Designing a minibinder against a GMP/IMP nucleotidase

How can a small helical protein cover a surface where nonpolar side chains lie among acidic and polar ones? Burying hydrocarbon is favorable, but any charge buried with it needs a partner to replace the water it loses. That is the problem posed by this site on a GMP/IMP nucleotidase from a Gammaproteobacteria bacterium.

Target sequence: MHQSQCQPLPEIILLDMDGTLLDLRYDDQFWEQFLPRAYAGHYGIDIETARADLAARLKATRGTLTWYNIDHWSEELGVNILQLKREYNGLIRYRPGTLDFLQRAKSLAIPTVLATNAHPDLVEFKITALHEQGLPFTSFFDAIVTSHQYQAAKESIDFWAALQNDQSFDPKAALFVDDNLAVLKAAATFGIGRCVAVDQPDLSKPPKAVTDYESVTSLDEIQFAS

Starting binder, 94 residues: SRSPYGELTVDNAEDNAFIFRMFARDGRRDRAVEKLRELADLSGSPRLEALADAIAAGEGNTPENISALVDAVREIAERSPDPDRVRAKLARLR

A model of the two together, with the target as the first chain:
Amino acid sequence: MHQSQCQPLPEIILLDMDGTLLDLRYDDQFWEQFLPRAYAGHYGIDIETARADLAARLKATRGTLTWYNIDHWSEELGVNILQLKREYNGLIRYRPGTLDFLQRAKSLAIPTVLATNAHPDLVEFKITALHEQGLPFTSFFDAIVTSHQYQAAKESIDFWAALQNDQSFDPKAALFVDDNLAVLKAAATFGIGRCVAVDQPDLSKPPKAVTDYESVTSLDEIQFAS
Amino acid sequence: SRSPYGELTVDNAEDNAFIFRMFARDGRRDRAVEKLRELADLSGSPRLEALADAIAAGEGNTPENISALVDAVREIAERSPDPDRVRAKLARLR
Repeated sequence: MHQSQCQPLPEIILLDMDGTLLDLRYDDQFWEQFLPRAYAGHYGIDIETARADLAARLKATRGTLTWYNIDHWSEELGVNILQLKREYNGLIRYRPGTLDFLQRAKSLAIPTVLATNAHPDLVEFKITALHEQGLPFTSFFDAIVTSHQYQAAKESIDFWAALQNDQSFDPKAALFVDDNLAVLKAAATFGIGRCVAVDQPDLSKPPKAVTDYESVTSLDEIQFAS
Repeated sequence: SRSPYGELTVDNAEDNAFIFRMFARDGRRDRAVEKLRELADLSGSPRLEALADAIAAGEGNTPENISALVDAVREIAERSPDPDRVRAKLARLR
């Protein structure tokens, strides 16, 4: 039996944003390159000290809502993260195959929800950036849900319970796509019926090995009966 | 349009209504009010200005206030080349 050909049409599609719909290179280069330099320059410290300090702070909150909260990081670091992202002027772009997938879901009238850990100011920022490129975004979604709305990161079961109550869906009939394996683990534990990993969220980096979940490199590889 | 985040136009009014809902649901009252005032400016709607004032003053979202938003965004969107798409999206602002 061929796995892709036997997958049922989902009753709802739940999609991550960064690293799934959009190339994570923008975010990786900001946090790994631009921010450390701006931080070092702001405090007059050497770049290696800045990198080590930022790495330690980020590690301490990993997997929690705080890790994703740019208001927290602006306060913690004494710099305006959103303003720095504007100055960074990195490329916000769709991953290859993503628009084809979104259009297919729309043509099949499958309810589609964006479920992101991104801060709402960053969601607005990215919608605006895509619009300035002449690219659609919100027309593909029935709702945009942030983890900040629920006060729980997607790595938490509490997020999934809140989402089910808010969007009224059968988890067993849902398709969820995300690049974050800890998030996929929480979704699967909650009972999401089909979880798909993106194995190359940052297009400038090699694909990662994914052994515990169905995985794709491009969303248009995801197959389901229509 | 007065928006510094790219000009608010007929073509992106739906995006901004959707962004309003996101900010309102996230408890970002100041950003929700900002989006409403931008939509009010585009539509010329006194009802949207009154709604923005009410939300800024801490009054809640009522069915009447949501209806006013939907009506105003529909009027903007009727200038769009795809009004059916706009009507489908407006149903999600409830």

All structures and binding effects here are model predictions, and experiments might show something different.

The binder's first helix lies across the site, with its second and fifth helices contributing at the sides. Each design adds substitutions to the incumbent, the best binder so far, and is compared with it. Substitutions are always in the binder, and residues numbered above 94 always belong to the target.

Would you expect F18V/K35L to destabilise the binder–target complex?

Result: Yes, it is likely destabilised, and severely. In the starting binder, Phe18 of helix 1 rests against target Thr138, Asp142, Ala143 and Ile144, while Lys35 of helix 2 forms a salt bridge with Glu124. Valine has less reach and leucine has no charge. The variant cannot be placed reliably on the target, and either substitution could be responsible.

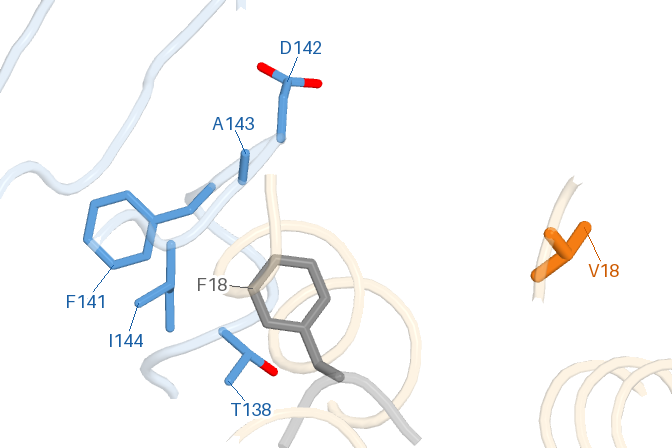
F18V laid onto the earlier pose near target Thr138, Phe141 and Ile144, with the old side chain gray, the new one orange and target residues blue. Dashes in these pictures mark polar contacts in a single prediction; a bond that most other predictions lack is treated as absent in the text.

Is R25K/D26R expected to keep, gain or lose binding?

Result: It is likely to lose a great deal. Further along helix 1, Arg25 pairs with target Asp166, and Asp26 hydrogen-bonds to Thr146 while touching Pro120 and Gln149. No dependable binding geometry emerges for the variant. Lysine keeps the charge but not arginine's shape, and a long cation at 26 may not fit where a short acceptor sat.

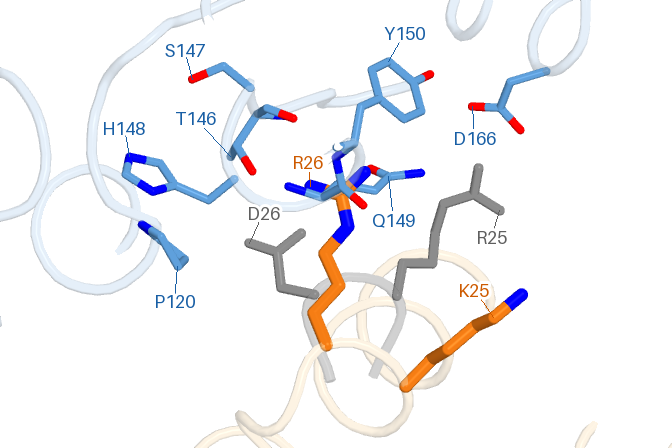
R25K/D26R laid onto the earlier pose near target Pro120, Thr146, Gln149 and Asp166.

Does F23E/R92D bind less or more avidly than the incumbent?

Result: Far less avidly, by prediction, with no convincing placement. Binder Phe23 lies against target Pro120 and Glu124, and Arg92 of helix 5 engages both the side chain and backbone of Asp142. Each substitution sets an acid beside a target acid, so repulsion is plausible at both spots.

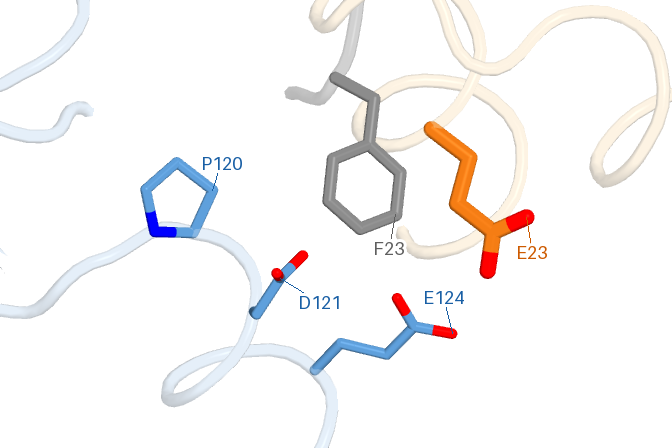
F23E beside target Pro120, Asp121 and Glu124.

How is binding affected by K35L/N65D?

Result: Very negatively, in the prediction, and the binder's position becomes uncertain. Binder Asn65, in helix 4, has no lasting target contact, whereas leucine at 35 cannot keep the salt bridge to Glu124. K35L is common to two poor designs and is the likelier cause, though the added acid may also matter.

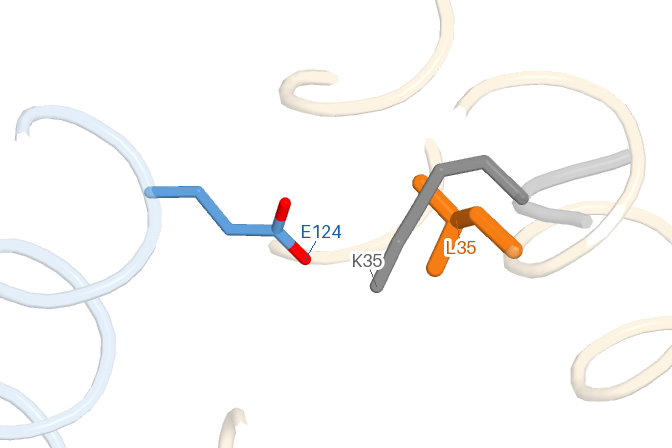
K35L beside target Glu124.

Would you expect A17L/A88R to destabilise the complex?

Result: No, it is likely stabilised, and this design becomes the incumbent. Neither position, in helices 1 and 5 respectively, contacts the target consistently before or after. Binder Phe18 gains contact with Phe141 and Lys89 loses contact with Ser139, but these shifts do not clearly explain the gain. Better support for the binder's own fold is one possibility.

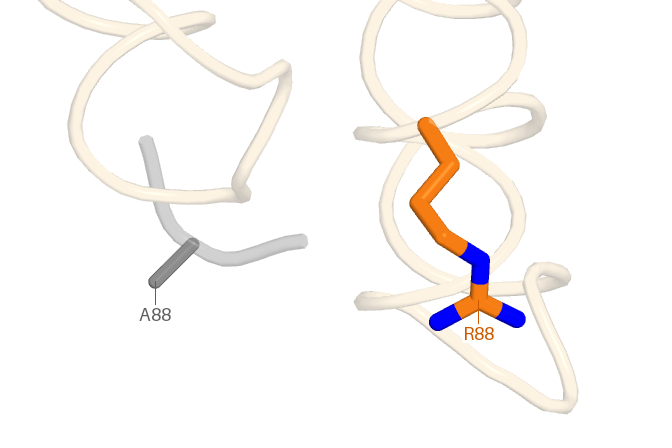
A88R, with the old binder laid onto the new pose and no target residue near enough to draw.

Should F18D/R21A keep, gain or lose binding?

Result: It is likely to keep about the same binding, and the incumbent stays. Binder Phe18 touches target Ile127, Thr138, Phe141 and Ile144, of which aspartate retains only Thr138. Position 21 makes no regular contact either way. New contacts from binder Asp82 to Lys106, Lys89 to Asp142 and Arg92 to Gln167 may compensate. The ring is apparently dispensable here, so its loss alone is a doubtful explanation for F18V/K35L.

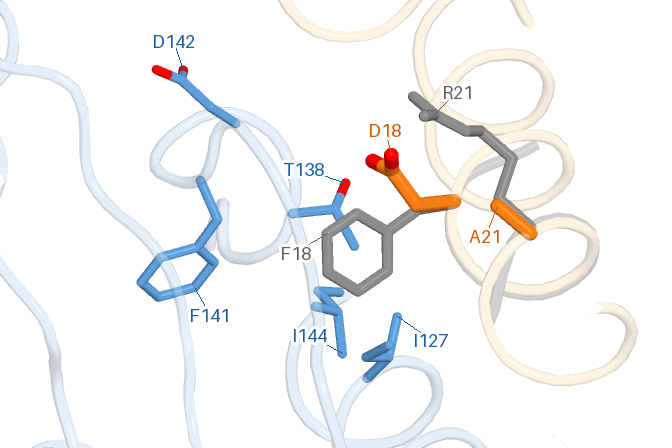
F18D/R21A near target Ile127, Thr138, Phe141 and Ile144.

Does M22N/R31E bind less or more avidly than the incumbent?

Result: Much less avidly, the prediction says, and no reliable complex forms. Binder Met22 in helix 1 nestles among target Pro120, Val123, Ile144 and Thr146, a largely nonpolar patch that should suit an amide poorly. Arg31 in helix 2 bridges Asp121 and Glu124, which glutamate would be expected to repel. The two effects cannot be separated.

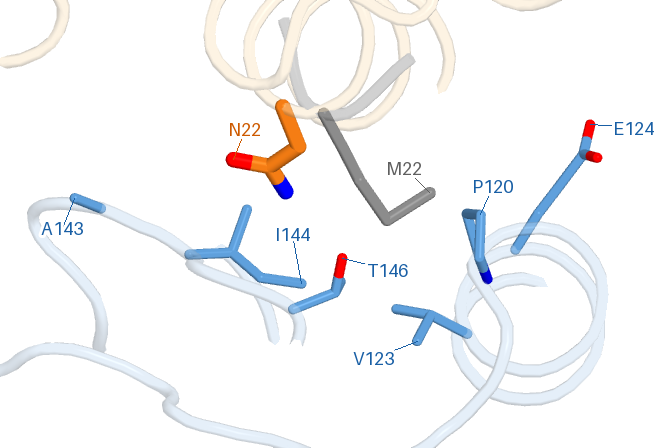
M22N laid onto the earlier pose among target Pro120, Val123, Ile144 and Thr146.

What does R25E/R31E do to binding?

Result: Predicted binding drops sharply, again without a trustworthy arrangement. Binder Arg25 faces target Asp166, and Arg31 faces Asp121 and Glu124. Reversing both charges probably turns attraction into repulsion on both sides of the site.

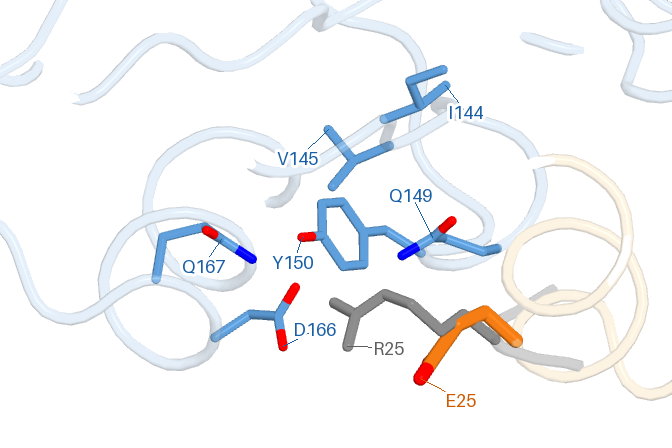
R25E near target Gln149, Tyr150 and Asp166.

Would you expect D15P/D26N to destabilise the complex?

Result: No, stability likely stays about the same, so neither substitution is kept. In the incumbent, Asp26 only touches target Pro120. Asparagine, which can donate as well as accept, adds hydrogen bonds to Thr146 and to the side chain and backbone of Gln149. Meanwhile proline at 15 gives up aspartate's hydrogen bond to Thr138 and contact with Ile127, touching His131 instead. A gain and a loss may be cancelling.

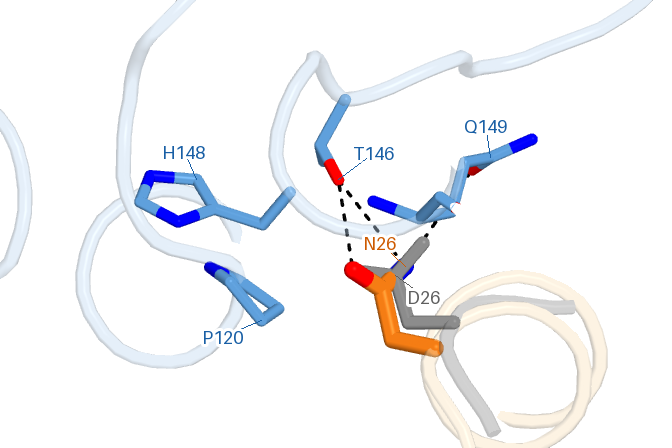
D26N beside target Pro120, Thr146, His148 and Gln149.

Is D26N/S80L expected to keep, gain or lose binding?

Result: It is likely to gain binding, and it becomes the incumbent. Binder Asn26 makes the same hydrogen bonds to Thr146 and Gln149, this time with Asp15 intact. Lys89 also bonds to the backbone of Phe141, and Glu14 reaches Ser139. Loop position 80 stays clear of the target. The amide is an appealing explanation, but leucine could contribute indirectly.

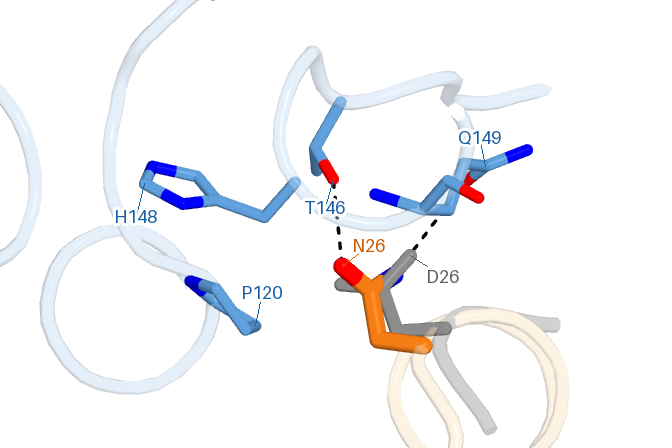
D26N with target Pro120, Thr146 and Gln149 around it.

Does P4Q/F23V bind less or more avidly than the incumbent?

Result: It is predicted to bind far less avidly. Binder Pro4, in the opening loop, only grazes target Thr128, and glutamine loses even that. Phe23 covers Pro120, Asp121 and Glu124, whereas valine just brushes Glu124. The salt bridges from Arg31 to Asp121 and Arg92 to Asp142 also disappear. The smaller side chain probably leaves a gap that loosens the interface.

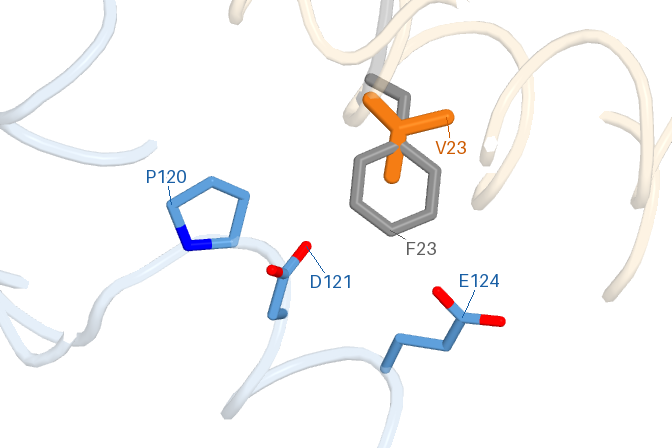
F23V beside target Pro120, Asp121 and Glu124.

How is binding affected by N65G/S67D?

Result: Positively, in the prediction, and both substitutions are carried forward in a new incumbent. Both lie in helix 4, with no persistent target contact before or after. The interface contacts do not explain this improvement.

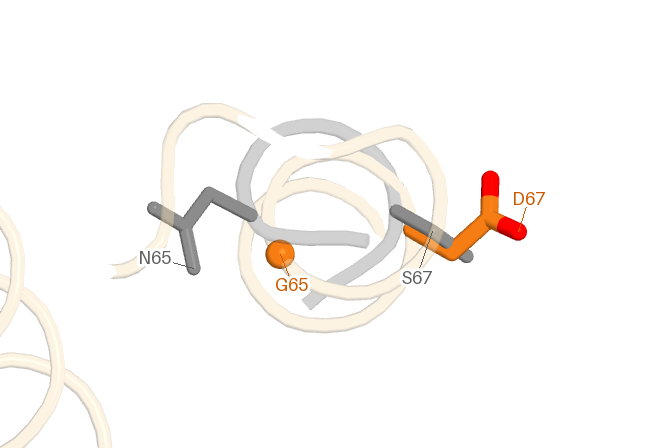
N65G/S67D, with no target residue near enough to draw.

Would you expect R25W/R85D to destabilise the complex?

Result: Yes, it is likely much less stable. Tryptophan at 25 leans on target Gln149 but cannot replace the salt bridge to Asp166. In helix 5, aspartate loses Arg85's glancing contact with Ser139, and nearby Lys89 lets go of the Phe141 backbone. Removing two positive charges opposite an acid-rich surface is a plausible cause.

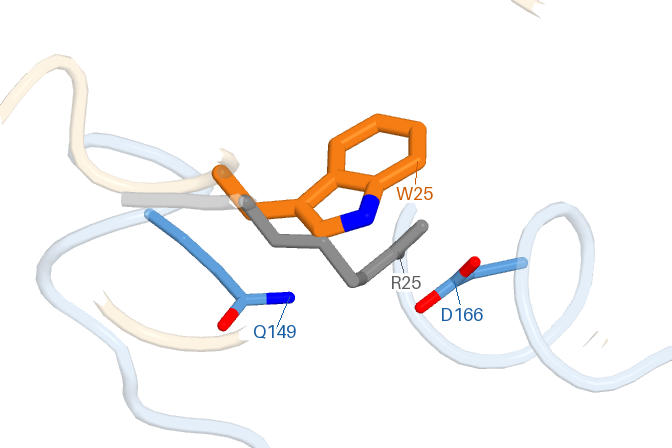
R25W near target Gln149 and Asp166.

Should D15G/F23L keep, gain or lose binding?

Result: It is likely to lose heavily. Binder Asp15 now hydrogen-bonds to target His131 and Thr138; glycine makes neither bond and may weaken the helix. Leucine at 23 still meets Glu124 but misses Pro120. Since proline at 15 was tolerated alongside D26N, suspicion falls more on losing the ring, although glycine is not cleared.

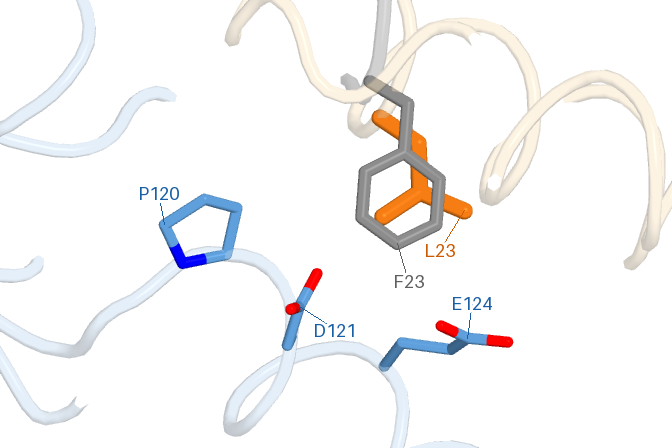
F23L beside target Pro120, Asp121 and Glu124.

Does K35L/K89R bind less or more avidly than the incumbent?

Result: Far less avidly, as modelled. Leucine at 35 loses the salt bridge to target Glu124. Binder Lys89 donates hydrogen bonds to the backbone of Thr138 and Phe141, and arginine makes no stable contact despite its equal charge. Its broad, flat tip may not fit where lysine's does, but K35L also accompanies two earlier losses and could suffice.

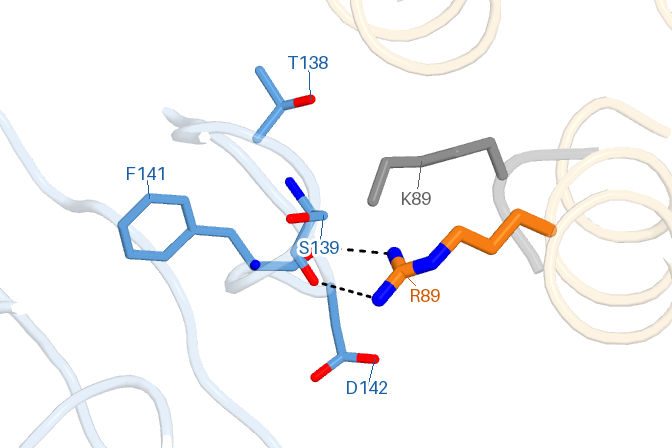
K89R near target Thr138, Ser139, Phe141 and Asp142.

What does M22F/N26S do to binding?

Result: The predicted effect is strongly negative. Phenylalanine at 22 keeps methionine's contacts with target Pro120, Val123 and Ile144 and adds Thr146. Serine, shorter than asparagine, loses the hydrogen bonds to Thr146 and Gln149. Binder Phe18 also loses Ile127, and Ile19 loses Glu124. The missing bonds may be responsible, or the rigid ring may displace the helix.

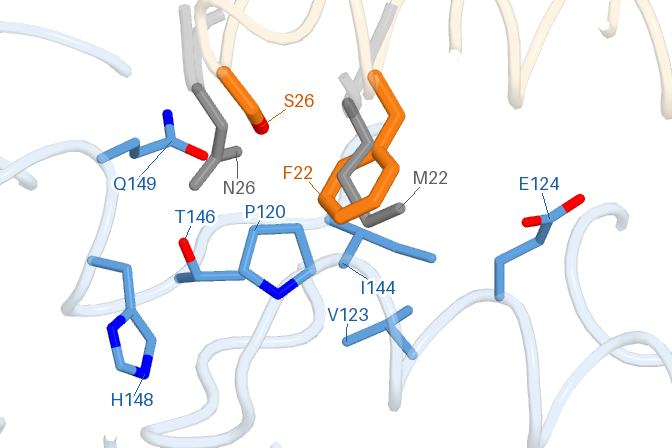
M22F/N26S among target Pro120, Val123, Ile144, Thr146 and Gln149.

Would you expect I19R/K35H to destabilise the complex?

Result: No, stability is likely about unchanged, and the incumbent stays. Binder Ile19 in helix 1 touches target Glu124 and Ile127. Arginine keeps the Ile127 contact, forms a salt bridge with Glu124 and hydrogen-bonds to Thr128. Histidine at 35 trades lysine's salt bridge for a hydrogen bond to the same acid. Arg19 may be taking over the charge pairing, while Arg88 newly pairs with Asp142.

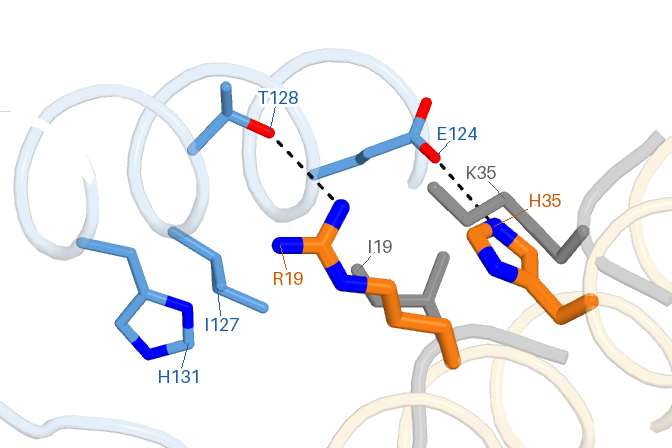
I19R/K35H near target Glu124, Ile127, Thr128 and His131.

Is R25T/K35N expected to keep, gain or lose binding?

Result: It is likely to lose much of its binding. Threonine at 25 only skims target Gln149 and asparagine at 35 hardly reaches Glu124. The salt bridges from these positions to Asp166 and Glu124 are gone, as is a hydrogen bond from binder Asn26 to Gln149. Short, neutral side chains seem unable to stand in for both long cations.

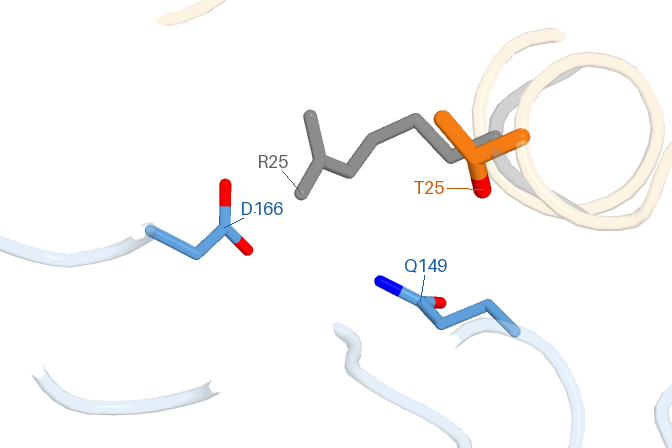
R25T near target Gln149 and Asp166.

The best design overall is the one completed by N65G/S67D. It carries A17L/D26N/N65G/S67D/S80L/A88R, has a confidently modelled interface and is predicted to bind far better than the start. Of these substitutions, only D26N contacts the target consistently.

Final sequence: SRSPYGELTVDNAEDNLFIFRMFARNGRRDRAVEKLRELADLSGSPRLEALADAIAAGEGNTPEGIDALVDAVREIAERLPDPDRVRRKLARLR

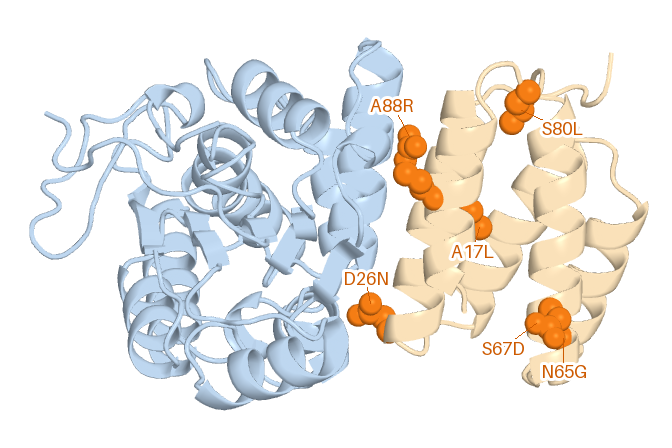
The final complex, with the target pale blue, the binder pale orange and side chains that differ from the start as orange spheres.

What does this target want? Because substitutions come in pairs, the assignments are inferences. At the centre, the predictions favor a flexible nonpolar methionine at binder position 22 against target Pro120, Val123 and Ile144, an aromatic ring at 23 over Pro120 and Glu124, and an amide at 26 bonding to Thr146 and Gln149.

Around that centre they favor long cations: Arg25 for target Asp166, Arg28 and Arg31 for Asp121, and Arg31 and Lys35 for Glu124. From helix 5, Lys89 and Arg92 supply hydrogen-bond donors to the target backbone at Thr138, Phe141 and Asp142. Binder Asp15, Phe18 and Ile19 also contact the target, but each can be replaced in at least one combination with little predicted change.

The predictions argue against acids facing the target's acids, smaller side chains at 23, serine or arginine at 26, and removing the charge at 35 without giving Glu124 another partner. They also favor exploring positions away from the interface, since two of the three improvements come entirely from there.